Student: Here is the target, a DsrE/DsrF/DsrH-like protein from Actinomycetota: MPRKHLVFFTAADPRTDPGPTWSAYHFAEVAARAGLDAEVRLAGDAVRVAQPDGIADDDRGKELRAKVEAAAGGPFLVSL

And here is the starting nanobody: EVQLVESGGGLVQAGGSLRLSCVASGITVSKSKMAWYRQPPGNERDWVATIRSDKTYYADSVKGRFTVSRDNAKNTLYLQMNSLEPEDTATYYCWDITNRIWGQGTLVTVSS

In silico complex, binder last:
Amino acid sequence: MPRKHLVFFTAADPRTDPGPTWSAYHFAEVAARAGLDAEVRLAGDAVRVAQPDGIADDDRGKELRAKVEAAAGGPFLVSL
Amino acid sequence: EVQLVESGGGLVQAGGSLRLSCVASGITVSKSKMAWYRQPPGNERDWVATIRSDKTYYADSVKGRFTVSRDNAKNTLYLQMNSLEPEDTATYYCWDITNRIWGQGTLVTVSS
Repeated sequence: MPRKHLVFFTAADPRTDPGPTWSAYHFAEVAARAGLDAEVRLAGDAVRVAQPDGIADDDRGKELRAKVEAAAGGPFLVSL
Repeated sequence: EVQLVESGGGLVQAGGSLRLSCVASGITVSKSKMAWYRQPPGNERDWVATIRSDKTYYADSVKGRFTVSRDNAKNTLYLQMNSLEPEDTATYYCWDITNRIWGQGTLVTVSS
């Protein structure tokens, strides 16, 4: 096994508490850009990031939405 | 059995161009999220570019100079590197993010 697989897990509801999900995406991005094998694992209420209104509309939610959109180009996976 | 094999590395003078290839077997390149990374001598591996569904994304240090593409008929990923600088000297790896497979790497040396 040439590399450790780093999984950044979140189950927090992004509508009511976007912080933990933001952190999972952020740290996965940082790790992956540094050449590590990173992945975001969404469980429980965190799967709501994929829903049209699943992320809060406040400033923290806007930051999370930007992270989620940027993940399309990030060298890491997002899984459920 | 899944394999990624990089080739096309070599010695090139600053300002020059080089095209790297990553030939895949056991997976379909067009269905994977793929990336190029590089590891400069004595340094950590750095992300270079990502491709998924014909969209491409680049690190700031290579944007405008490097282009990722693929040839689906040959199941091959390419990295076209133009305007090469000595700082681009590194071992270049292709990475299948979807299947979590690394290639063996190909060395690019850019001389001044």

How does it sit?

Tutor: Numbering runs sequentially along each chain, without an antibody scheme. The binder's CDR1 and CDR2 meet the target's A71 to F76, a helix end and what follows it. CDR3 lies against the target's H5, D37 and P75 to L77, while framework Y37 and W47 hydrogen-bond to the backbone of the target's A32 and R33. All structures and binding effects here are computed, and only experiments could confirm them.

Student: In CDR2, Y57 rests against the target's A72 and G73. What does Y57→F do?

Tutor: Predicted binding is unchanged. Phenylalanine touches the same residues, so the hydroxyl seems dispensable. The starting design remains the parent sequence.

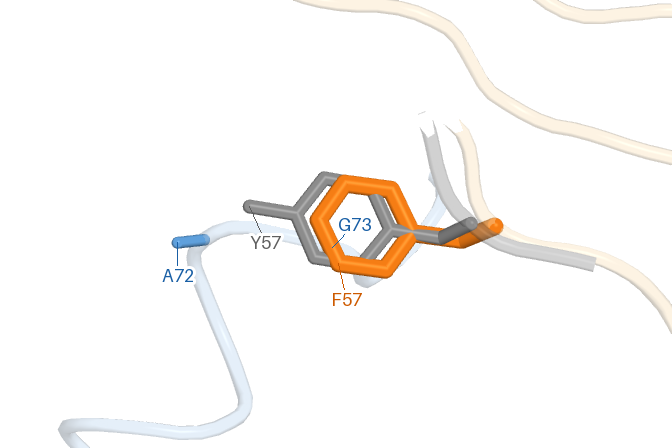
Y57→F beside the target's A72 and G73, with the old side chain gray, the new one orange and target residues blue. The close-ups each come from a single predicted structure, whose polar contacts are dashed; only those that persist from model to model count as bonds in the text.

Student: R100, in CDR3, hydrogen-bonds to the target's H5 and forms a salt bridge with its D37. What about R100→Y?

Tutor: That variant is far less likely to bind, by the model, and has no reliable placement. Tyrosine lacks a positive charge to pair with the aspartate, which may be why.

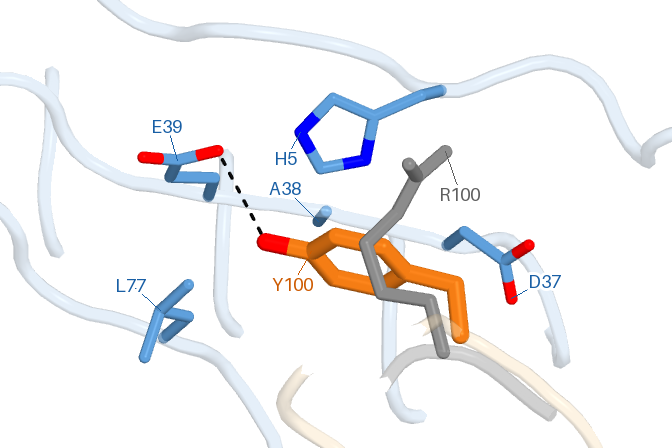
R100→Y with the target's H5, D37, E39 and L77.

Student: K33, in CDR1, hydrogen-bonds to the backbone of the target's A71, A72, G74 and F76. How does K33→A fare?

Tutor: It is expected to reduce affinity sharply, and no convincing complex emerges. Helix ends expose carbonyl oxygens that suit lysine's ammonium group, and alanine's methyl presumably offers them nothing.

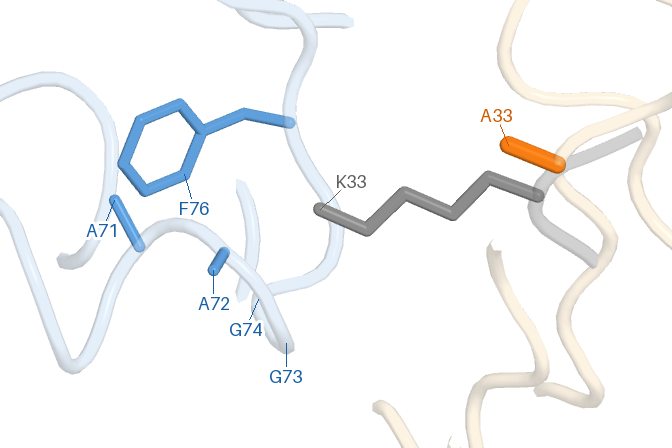
K33→A with the target's A71 to G74 and F76.

Student: And R100→N, putting an amide in place of the arginine that meets the target's H5 and D37?

Tutor: Predicted binding is greatly reduced, with the docking uncertain. Asparagine can hydrogen-bond, but is probably too short and lacks the charge.

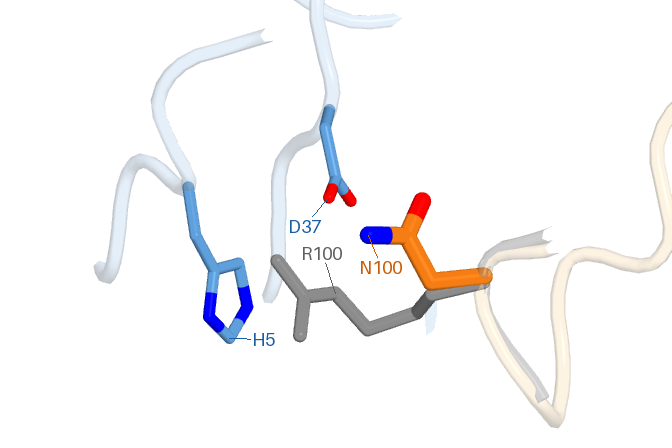
R100→N laid onto the parent's pose, near the target's H5 and D37.

Student: Y57→S removes the ring lying on the target's A72 and G73. What happens?

Tutor: It is predicted to bind more tightly, and becomes the parent sequence. S57 hydrogen-bonds to the backbone of the target's G73. The binder's T50 gives up its own bond there and gains contact with G74. Binder K33 also loses its bond to the target's A72, and binder Y37 its contact with P75. A small polar residue may suit this exposed backbone better than either ring, though with so many shifts the cause is uncertain.

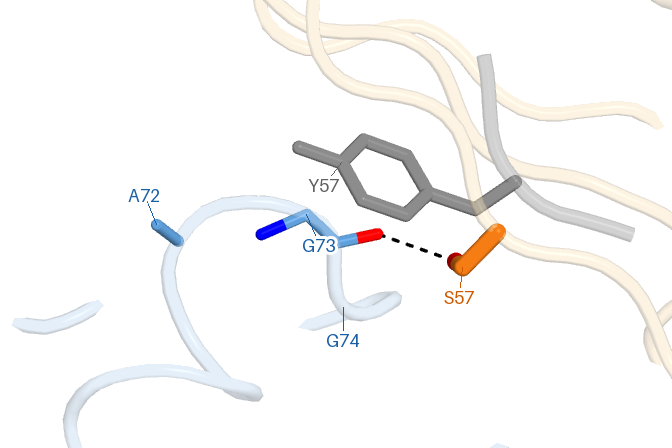
Y57→S with the target's A72, G73 and G74.

Student: T50, in CDR2, now sits against the target's G73, G74 and P75. How about T50→L?

Tutor: It is far inferior by the score, and the model cannot place it confidently. Glycines let a partner come very close, so there may be no room for leucine. Losing the hydroxyl could matter too.

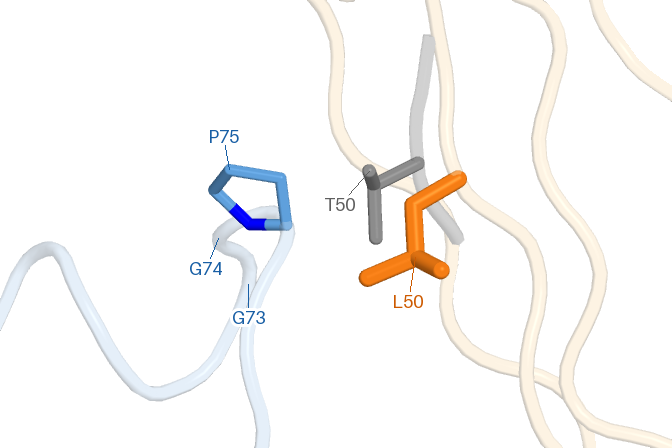
T50→L with the target's G73, G74 and P75.

Student: T98, in CDR3, only grazes the target's L77. What does T98→N give?

Tutor: Predicted binding is about the same, so the parent sequence stays. Asparagine also just brushes L77, and binder K33 adds a contact with the target's G73. Position 98 seems peripheral.

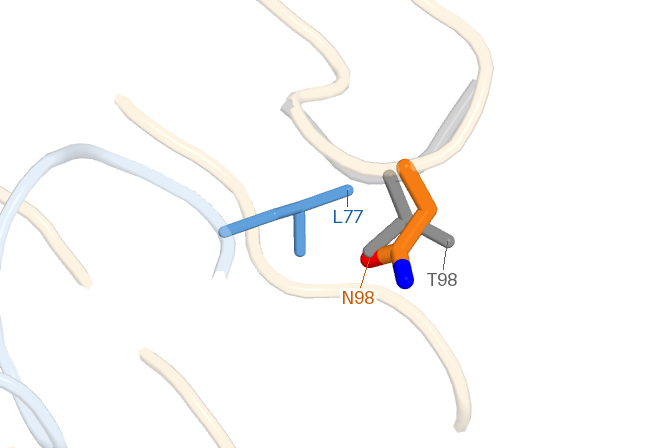
T98→N near the target's L77.

Student: In this parent sequence, R100 lies against the target's H5 and D37, keeping the salt bridge. What of R100→H?

Tutor: A large drop in affinity is expected, with no dependable pose. Histidine is shorter and mostly uncharged at neutral pH, so it probably cannot sustain that ion pair.

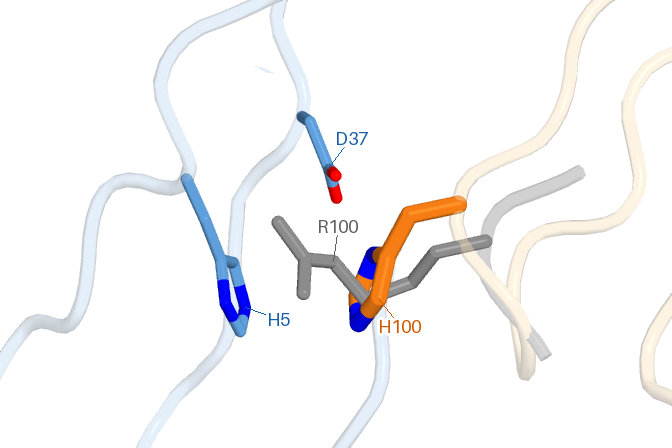
R100→H with the target's H5 and D37.

Student: K33 now bonds to the backbone of the target's A71, G74 and F76 and touches its L77. What about K33→F?

Tutor: The variant is predicted to bind much more weakly, and its position is unresolved. Phenylalanine might suit a leucine neighbor, but it cannot donate hydrogen bonds to the backbone.

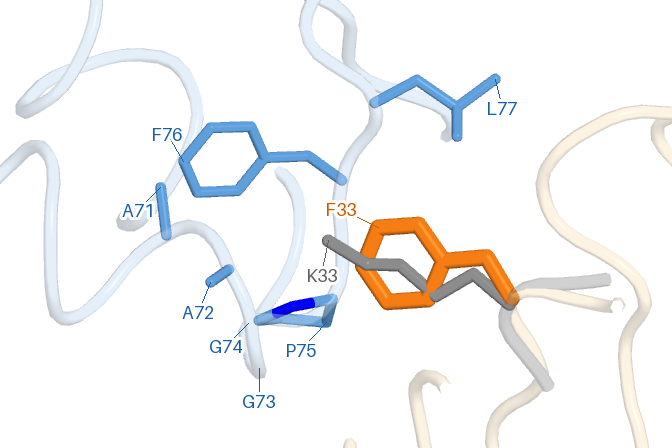
K33→F laid onto the parent's pose, with the target's A71 to L77.

Student: And K33→W, at those same backbone contacts?

Tutor: This is also far inferior by the score, without a trustworthy complex. Tryptophan has an NH donor, but its rigid, neutral ring seems a poor substitute for a flexible chain with a charged tip.

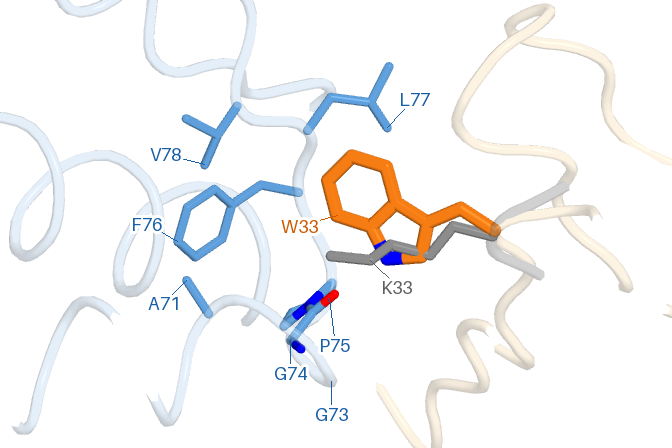
K33→W laid onto the parent's pose, with the target's A71 and G73 to V78.

Student: How does R100→T do, where arginine reaches the target's H5 and D37?

Tutor: Predicted binding falls steeply, and no clear arrangement results. Threonine's hydroxyl sits near its own backbone, likely too far away to replace the salt bridge.

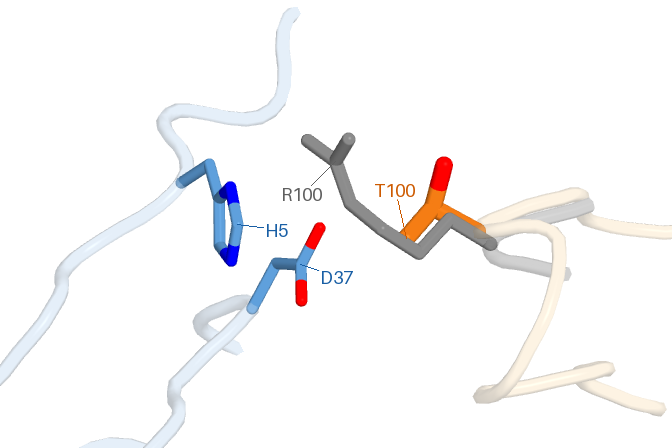
R100→T laid onto the parent's pose, near the target's H5 and D37.

Student: R100→Q offers a longer polar side chain to the same target pair. What is the outcome?

Tutor: By the model, it is much less likely to bind, and its placement is doubtful. Extra reach with a neutral amide apparently isn't enough.

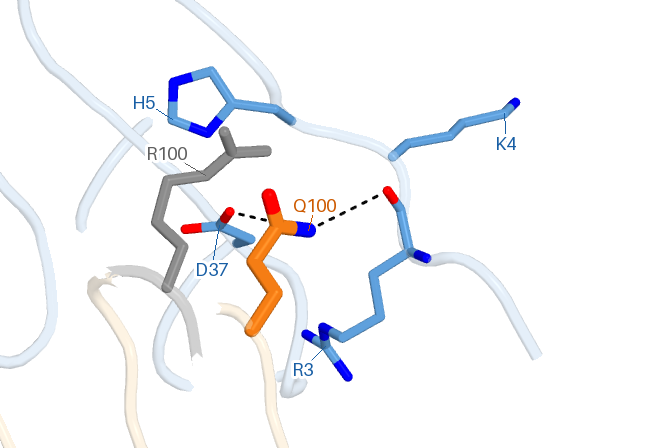
R100→Q with the target's R3, K4, H5 and D37.

Student: What about R100→K, swapping one positive residue for another opposite the target's H5 and D37?

Tutor: It too is expected to reduce affinity greatly, with no settled pose. Charge alone therefore cannot explain this position. Arginine's longer reach and flat guanidinium group may let it pair with the aspartate while lying against the histidine.

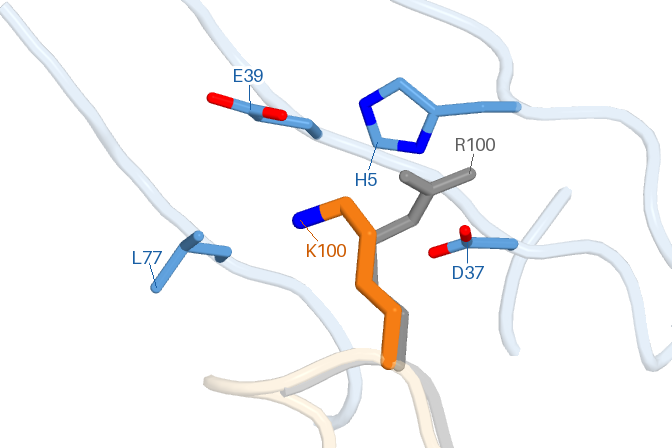
R100→K with the target's H5, D37, E39 and L77.

Student: I97, in CDR3, nestles against the target's P75, F76 and L77. What does I97→R do?

Tutor: It is predicted to bind far more weakly, and the model finds no reliable fit. This patch is largely nonpolar, so burying a charge there is probably costly.

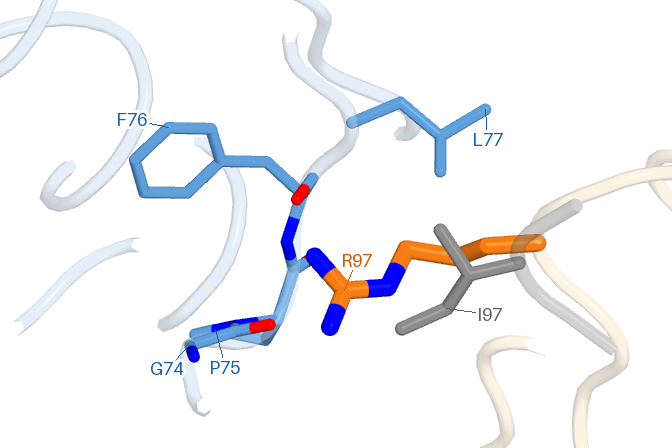
I97→R laid onto the parent's pose, with the target's G74 to L77.

Student: And I97→Y, on that same patch?

Tutor: Predicted binding is essentially unchanged, so isoleucine stays. Tyrosine keeps the packing and adds a hydrogen bond to the backbone of the target's P75. However, binder Y37 and W47 lose their bonds to the target's A32 and R33, and binder W95 loses contact with its D37. The gain and losses may cancel.

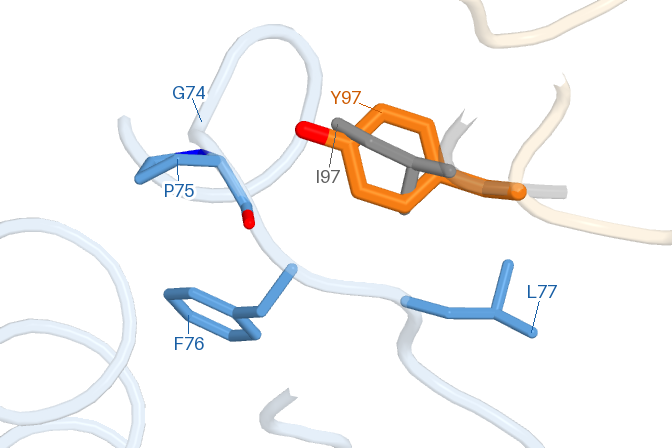
I97→Y with the target's G74 to L77.

Student: W95, in CDR3, leans on the target's D37. What does W95→R do?

Tutor: The change is expected to enhance affinity, and it is carried forward. R95 hydrogen-bonds to the backbone of the target's L36, with no salt bridge to D37 seen. Binder K33 regains its bond to the target's A72, while binder S57 and W102 settle against G73 and G35 respectively, and T50 loses contact with G74. A flexible donor plausibly suits this polar loop better than a bulky ring.

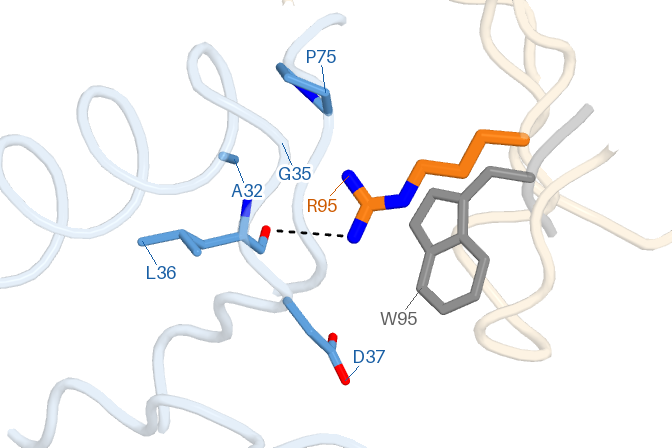
W95→R with the target's A32, G35, L36, D37 and P75.

Student: Which design is best overall?

Tutor: The one carrying Y57→S/W95→R: EVQLVESGGGLVQAGGSLRLSCVASGITVSKSKMAWYRQPPGNERDWVATIRSDKTSYADSVKGRFTVSRDNAKNTLYLQMNSLEPEDTATYYCRDITNRIWGQGTLVTVSS

It is far superior to the start by the score, although the predicted interface is only moderately confident. Its R100 forms salt bridges with both D37 and E39 of the target.

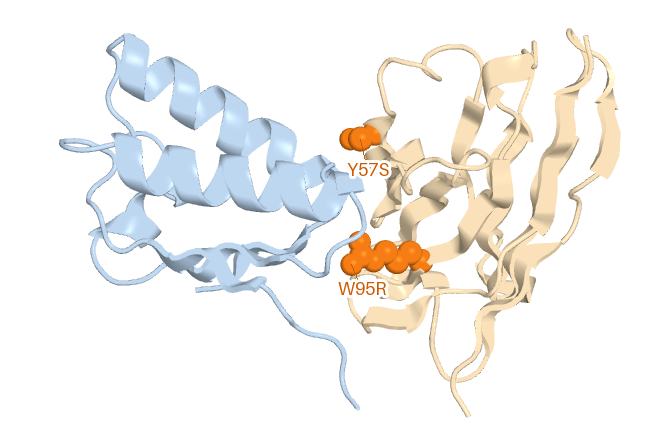
The final complex, with the target pale blue, the binder pale orange and the changed side chains at 57 and 95 as orange spheres.

Student: So what does this target want from a binder?

Tutor: The predictions favor hydrogen-bond donors aimed at its exposed backbone: lysine at binder position 33 for the target's A71 to F76, serine at 57 for G73, and arginine at 95 for L36. They favor arginine specifically at 100, facing the target's H5, D37 and E39. Position 97 suits an uncharged packing residue, isoleucine or tyrosine, over P75 to L77, and 50 does better as threonine than leucine. Framework Y37 and W47 bond to the target's A32 and R33, but were never varied. Position 98 tolerates threonine or asparagine. The predictions argue against alanine or aromatic rings at 33, arginine at 97, and replacing R100, even with lysine.